The target is a putative gamma-glutamylcyclotransferase from unclassified Rhodospirillales.

Target sequence: MDLFVYGTLMDEDVLRRVIGRPVPSAQIGVAFVDGYRRVYVKDTYFPILVAAEGGQVEGRLITGLGAEAVERLTRFEGRQFQLKRLPVRLARGRTAEVECFMPVMGITATDKEWHPDQWRRRHKRAFLSRLYI

Starting nanobody, numbered sequentially along the chain: QVQLVESGGGSVQPGESLRLSCQASGRSVDLFSMAWYRQAPGKQRELVARISRFGIKSYGDSAWGRFTISRDNTRNTVYLQMTSLNVEDTAVYYCNGEGFSIDAPGSFEEYWGRGTQVTVSS

Predicted structure:
């Protein structure tokens, strides 16, 4: 399975911890989704994608995920997210339809843009110290 | 042994408020995705609200805008604050917790309370 990630799973330490082993760098690439913004979920430090005309979000494409990795990622994302296919832009102008964990209904987004570097500086350490899935 | 015990149910009139509590023992509530479900007579059980291990809250259509889920880790308790209650909110409300350890793949845990009755009638 090929998976687009746009939030905390962009961090290699988080990804390794969730999957249970390092993902080879050759299986991780830069990718973009158009038509979205990445914002905070209300009262949390976590992001979701919301529709936004003209918007663009940089994420990562993780390729070649096996069944065990997919099961662990699904348990990490929980019942509030489900896999949906999403068009993404890759290197050299290529596009692909890939899987992405998208929020189910009933989650409140904010209008505050979420940035991976800010999350890494402010919240990653505390998150990793309490990460259970 | 994990136990979930609901309290705070009762009879109220339409438009009133109630706060349900779910106290856990045996495990910390911050290790679980915690939820409130409800079941009215003759209907299927439905999700009311969920709070993930990461604090992400979600609500079913019937609860949206009226109910708030919250978690107090120091009291090991999950709450459902219900406002603007109507007759259609009459049901048994169940606390649910589910979780899974990344250090032990395949170890899924799910727990249910016995439920607490909420009755809304004039």
């Amino acid at each position: 399975m090929d998976l687009f990630v746009y939030g905390t799973l962009m961090d290699e330490d988080v990804l390794r911890r969730v999957i249970g082993r390092p993902v080879p760098s050759a299986q991780i690439g830069v990718a973009f989704v158009d038509g979205y913004r990445r914002v905070y979920v209300k009262d949390t430090y976590f992001p979701i994608l919301v529709a936004a005309e003209g918007g663009q979000v940089e994420g990562r494409l993780i390729t070649g995920l096996g069944a065990e990795a997919v099961e662990r990622l699904t348990r990490f994302e929980g019942r509030q997210f489900q896999l949906k296919r999403l068009p993404v832009r890759l290197a050299r102008g290529r596009t692909a339809e890939v899987e992405c964990f998208m929020p189910v209904m009933g989650i409140t987004a904010t209008d505050k843009e979420w940035h991976p570097d800010q999350w890494r500086r402010r919240h990653k350490r505390a998150f990793l110290s309490r990460l259970y899935i | 042994q994990v136990q979930l015990v609901e309290s705070g149910g009762g009879s109220v009139q339409p438009g009133e408020s109630l706060r349900l509590s779910c106290q856990a023992s045996g495990r910390s509530v911050d290790l679980f995705s915690m939820a409130w479900y409800r079941q009215a007579p003759g209907k299927q059980r439905e999700l009311v609200a969920r709070i993930s291990r990461f604090g992400i809250k979600s609500y079913g259509d019937s609860a949206w805008g009226r109910f708030t889920i919250s978690r107090d880790n120091t009291r090991n308790t999950v709450y459902l604050q219900m406002t603007s209650l109507n007759v259609e909110d009459t049901a048994v409300y169940y606390c649910n917790g589910e979780g899974f350890s990344i250090d032990a793949p395949g170890s899924f845990e799910e727990y249910w309370g016995r439920g607490t009755q909420v009755t809304v009638s004039s």

All structures and binding effects here are computed and scored in silico, not measured.

The first trial, p.Lys57Asn in CDR2, is predicted to impair binding relative to the starting design, our initial reference. Lys57 only grazes the target's Gln80, Gly106 and Ile107, and asparagine does much the same while also brushing Thr108. The losses appear elsewhere: binder Arg53 gives up its hydrogen bond to the backbone of target Tyr132, and binder Phe100 stops packing against target Ile133. The cost may therefore be indirect, through a shift in how the nanobody sits.

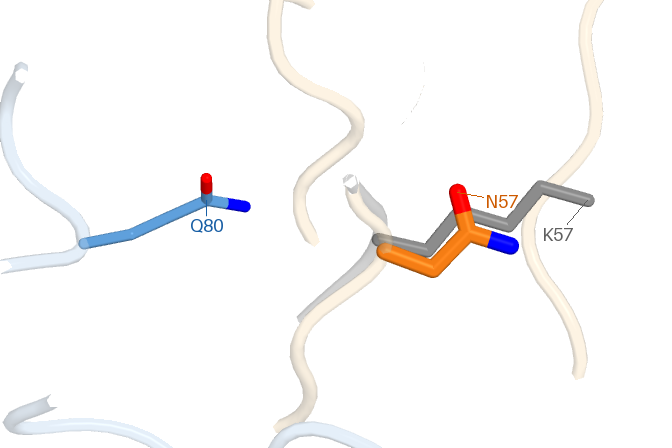
p.Lys57Asn beside target Gln80, with the old side chain in gray, the new one in orange and target residues in blue. In every panel, a dashed line is a polar contact in that particular model; a bond that most other predictions lack is treated as absent in the text.

Next in CDR2, p.Tyr59Lys is expected to hurt badly. Tyr59 makes a backbone-to-backbone hydrogen bond with target Gly106, while the lysine variant cannot be placed on the target with confidence. Lysine has the same backbone groups, so the aromatic ring may be needed to hold this stretch in position.

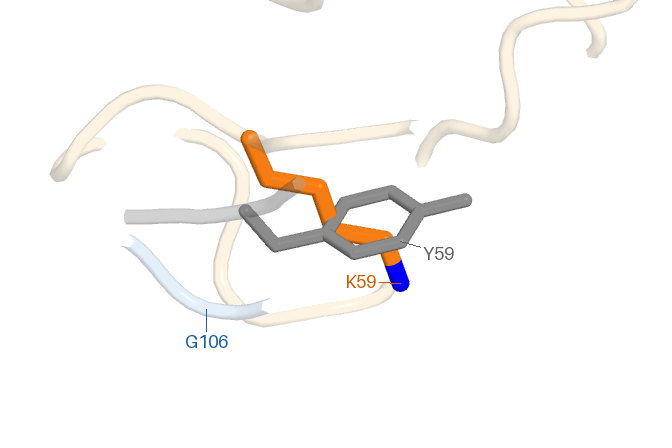
p.Tyr59Lys with target Gly106.

In CDR3, p.Pro105Ala is far inferior by the score. Pro105 has no consistent contact with the target, yet the alanine variant lacks a reliable binding pose. Contacts do not explain this, though proline restricts the backbone and could be shaping the loop.

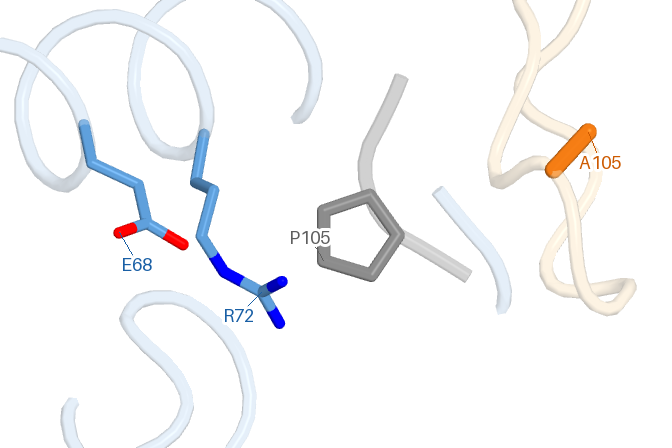
p.Pro105Ala overlaid on the reference pose, with target Glu68 and Arg72.

Further along CDR3, p.Phe108Trp is predicted to improve binding. Phe108 makes no lasting target contact, whereas tryptophan packs against Arg75 on a target helix. The larger indole plausibly bridges a gap, and its electron-rich face is a good partner for arginine. This design becomes the reference.

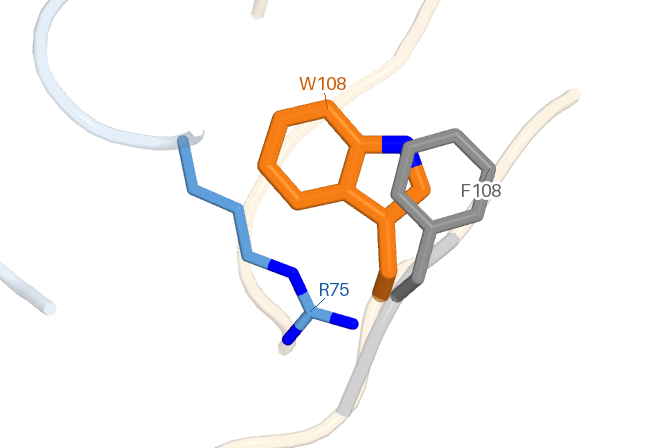
p.Phe108Trp with target Arg75.

The neighbouring CDR3 mutation p.Ser107Phe is expected to hurt considerably. Neither residue touches the target consistently, so the contacts offer no explanation. Perhaps a bulky, hydrophobic ring disturbs the loop's own conformation.

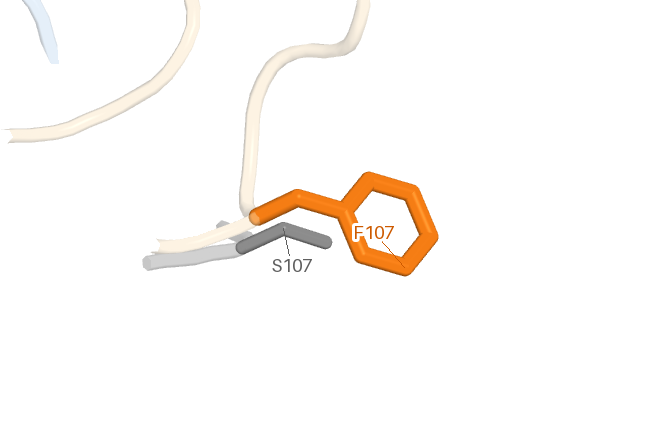
p.Ser107Phe, with no target residue close enough to be drawn.

Back in CDR2, p.Ile51Val is about even with the reference by the score. Both side chains make only glancing contact with target Gln80. Valine keeps the branched, hydrophobic character with one carbon fewer, which seems sufficient here. The reference retains Ile51.

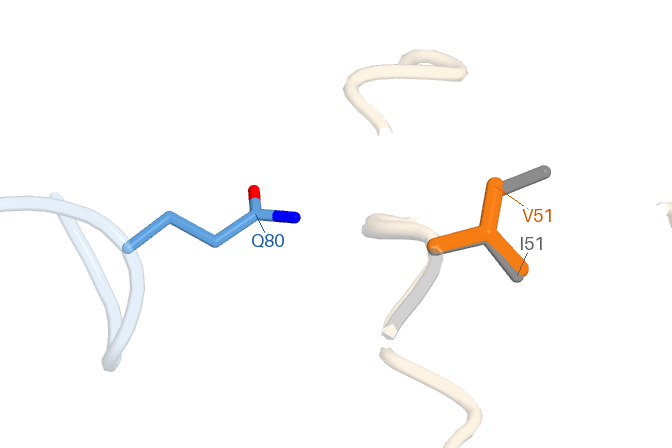
p.Ile51Val with target Gln80.

One position along, p.Ser52Thr is predicted to impair binding severely. Ser52 just brushes target Gln80, and with threonine the complex has no dependable pose. So light a contact does not account for the result. The added methyl group might crowd the CDR2 loop or alter its preferred backbone shape.

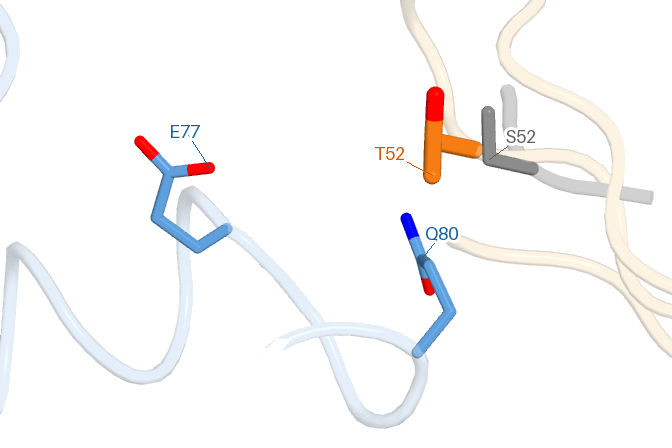
p.Ser52Thr with target Glu77 and Gln80.

The CDR2 mutation p.Phe54Val comes out far inferior by the score. Phe54 packs against the target's Phe46 and Phe127, an aromatic patch formed by a loop and a helix, and the valine variant has no confidently predicted placement. Valine is hydrophobic too, but it probably lacks the reach and flat surface to engage both rings.

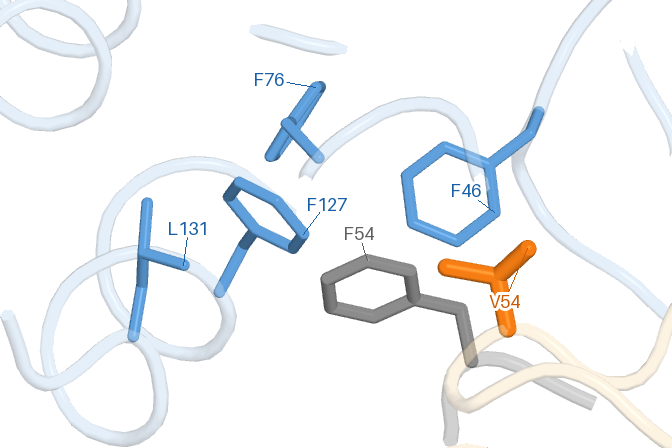
p.Phe54Val with target Phe46, Phe76, Phe127 and Leu131.

In CDR3, p.Glu98Tyr is expected to hurt a great deal. Glu98 lies against target Arg79 and forms a salt bridge with it, while tyrosine leaves the binding pose uncertain. An aromatic ring can pair with arginine, but here it would replace a complementary charge and add bulk, either of which could be the problem.

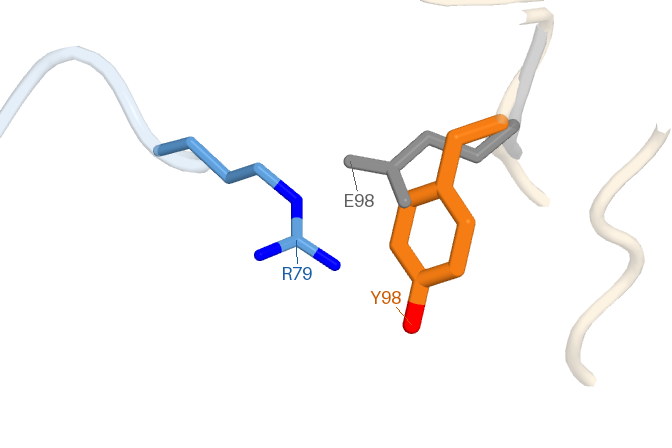
p.Glu98Tyr overlaid on the reference pose, with target Arg79.

With p.Ser101Asn, also in CDR3, binding is predicted to be greatly impaired. The reference has a backbone hydrogen bond between Ser101 and target Tyr132, and the variant yields no trustworthy pose. Asparagine could in principle keep such a bond, so the small serine may matter for the local loop geometry.

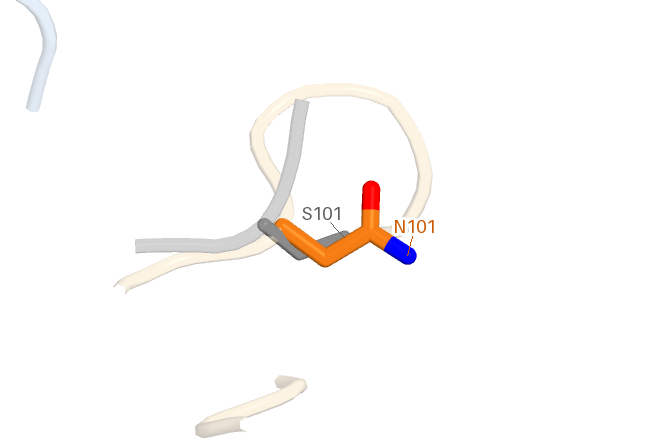
p.Ser101Asn overlaid on the reference pose, with no target residue near enough to be drawn.

Returning to CDR2, p.Ser58Thr is much inferior by the score. Ser58 hydrogen-bonds to target Gln80 and sits against both Gln80 and Ile107. Threonine retains the hydroxyl, yet no convincing pose emerges, which suggests there is little room for its extra methyl group.

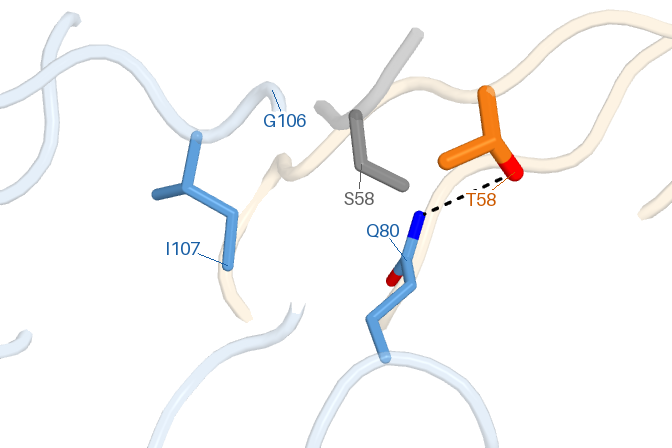
p.Ser58Thr with target Gln80, Gly106 and Ile107.

The next trial combines p.Ile56Phe with p.Ser58Thr, and this CDR2 pair is expected to hurt heavily. Ile56 nestles against the target's Val41, Phe46, Gln80 and Ile107, with a backbone hydrogen bond to Gln80, while Ser58 also engages Gln80 and Ile107. The double mutant cannot be positioned reliably. Phenylalanine may be too large for this spot, but Thr58 is already very costly alone, so all we learn is that Phe56 does not rescue it.

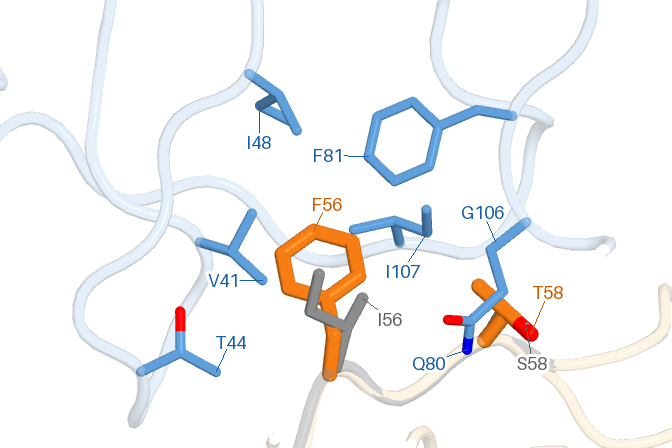
p.Ile56Phe and p.Ser58Thr overlaid on the reference pose, with target Val41, Thr44, Ile48, Gln80, Phe81, Gly106 and Ile107.

Together, p.Leu31Glu in CDR1 and p.Phe100Tyr in CDR3 are superior by the score. Leu31 packs against target Arg130 in the reference, whereas glutamate finds no steady partner. Tyr100 keeps the contacts of Phe100 with the target's Arg75, Tyr132 and Ile133. Elsewhere, binder Phe54 gains packing against target Leu131, and binder Asp30 loses a backbone hydrogen bond to target Arg130.

The glutamate's charge may suit this arginine-rich target, and tyrosine adds a polar hydroxyl while preserving the ring. Neither mutation is tested alone, so the gain cannot be assigned to one of them. Both are carried into the new reference.

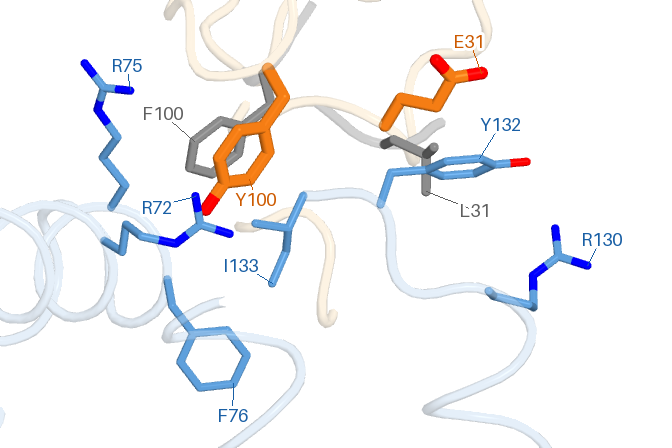
p.Leu31Glu and p.Phe100Tyr with target Arg72, Arg75, Phe76, Arg130, Tyr132 and Ile133.

In CDR2, p.Arg53Asp is predicted to impair binding sharply. Arg53 hydrogen-bonds to the backbone of target Tyr132, and the aspartate variant has no well-defined pose. Arginine is a long hydrogen-bond donor suited to reaching a backbone carbonyl, while aspartate is short and normally an acceptor. Adding negative charge is evidently no general recipe, even against so many arginines.

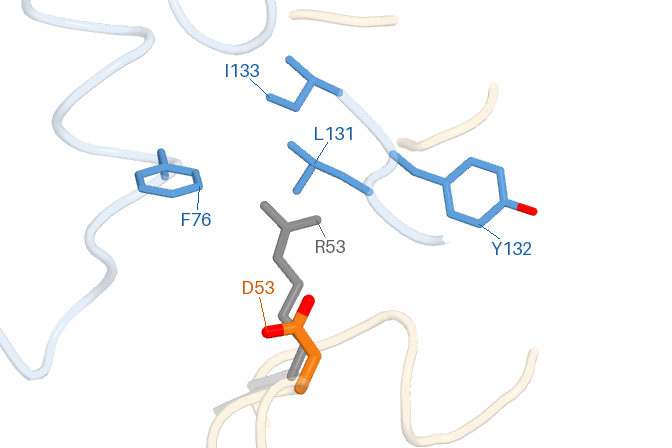
p.Arg53Asp overlaid on the reference pose, with target Phe76, Leu131, Tyr132 and Ile133.

Also in CDR2, p.Arg50Leu is expected to help greatly. Arg50 packs against the target's Arg79 and Gln80 and makes a backbone hydrogen bond with Gln80, but it also puts a positive charge right beside Arg79. Leucine is neutral and packs against Arg79 and Met105 instead. Target Arg79 now gains hydrogen bonds from binder Ser33 in CDR1 and Tyr37 in the framework.

The likely reading is that removing the repulsion lets Arg79 settle among the nanobody's polar groups. That apparently outweighs the losses, which include binder Ile56's backbone hydrogen bond to Gln80 and its packing against Gln80 and Phe81. Leu50 joins the reference.

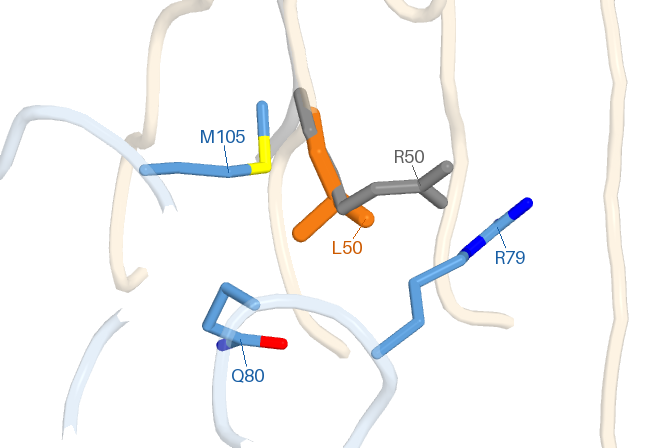
p.Arg50Leu with target Arg79, Gln80 and Met105.

The best design overall carries p.Leu31Glu, p.Arg50Leu, p.Phe100Tyr and p.Phe108Trp. It is far superior to the start by the score, and its interface is predicted with confidence.

Final nanobody: QVQLVESGGGSVQPGESLRLSCQASGRSVDEFSMAWYRQAPGKQRELVALISRFGIKSYGDSAWGRFTISRDNTRNTVYLQMTSLNVEDTAVYYCNGEGYSIDAPGSWEEYWGRGTQVTVSS

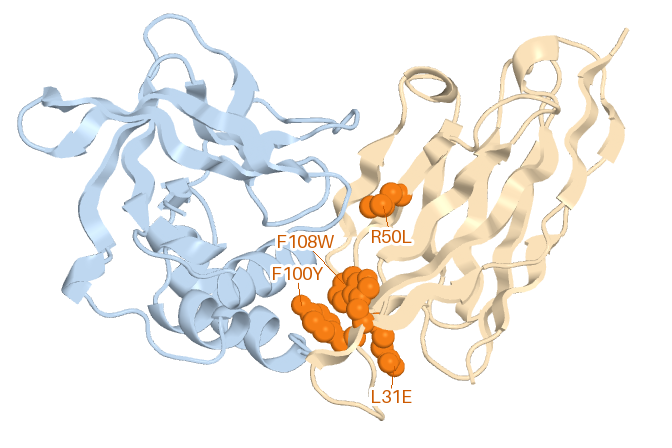
The whole final complex, with the target in pale blue, the nanobody in pale orange and side chains that differ from the start as orange spheres.

For this target, the predictions favor a binder that accommodates Arg79. In the final model, the nanobody surrounds it with a salt bridge from Glu98, hydrogen bonds from Ser33, Tyr37 and Asn96, and neutral packing from Leu50. They also favor aromatic side chains at three binder positions: Phe54 against the target's Phe46, Phe76, Phe127 and Leu131; Tyr100 against Arg75, Tyr132 and Ile133; and Trp108 against Arg75.

The target's Tyr132 takes hydrogen bonds from binder Arg53 and Ser101, so a long donor at 53 and a small residue at 101 appear preferable. The target loop from Met105 to Thr108 is met by the binder's Leu47, Leu50, Ile56, Ser58 and Trp64, with Tyr59 supplying a backbone hydrogen bond.

The predictions argue against a positive charge beside target Arg79, and against losing the binder's acid at 98 or its rings at 54 and 59. They also disfavor enlarging the binder's serines at 52, 58, 101 and 107, or replacing Lys57 or Pro105, at least with the residues tried. Several of these make little or no contact with the target, so a residue that looks idle is not necessarily free to change.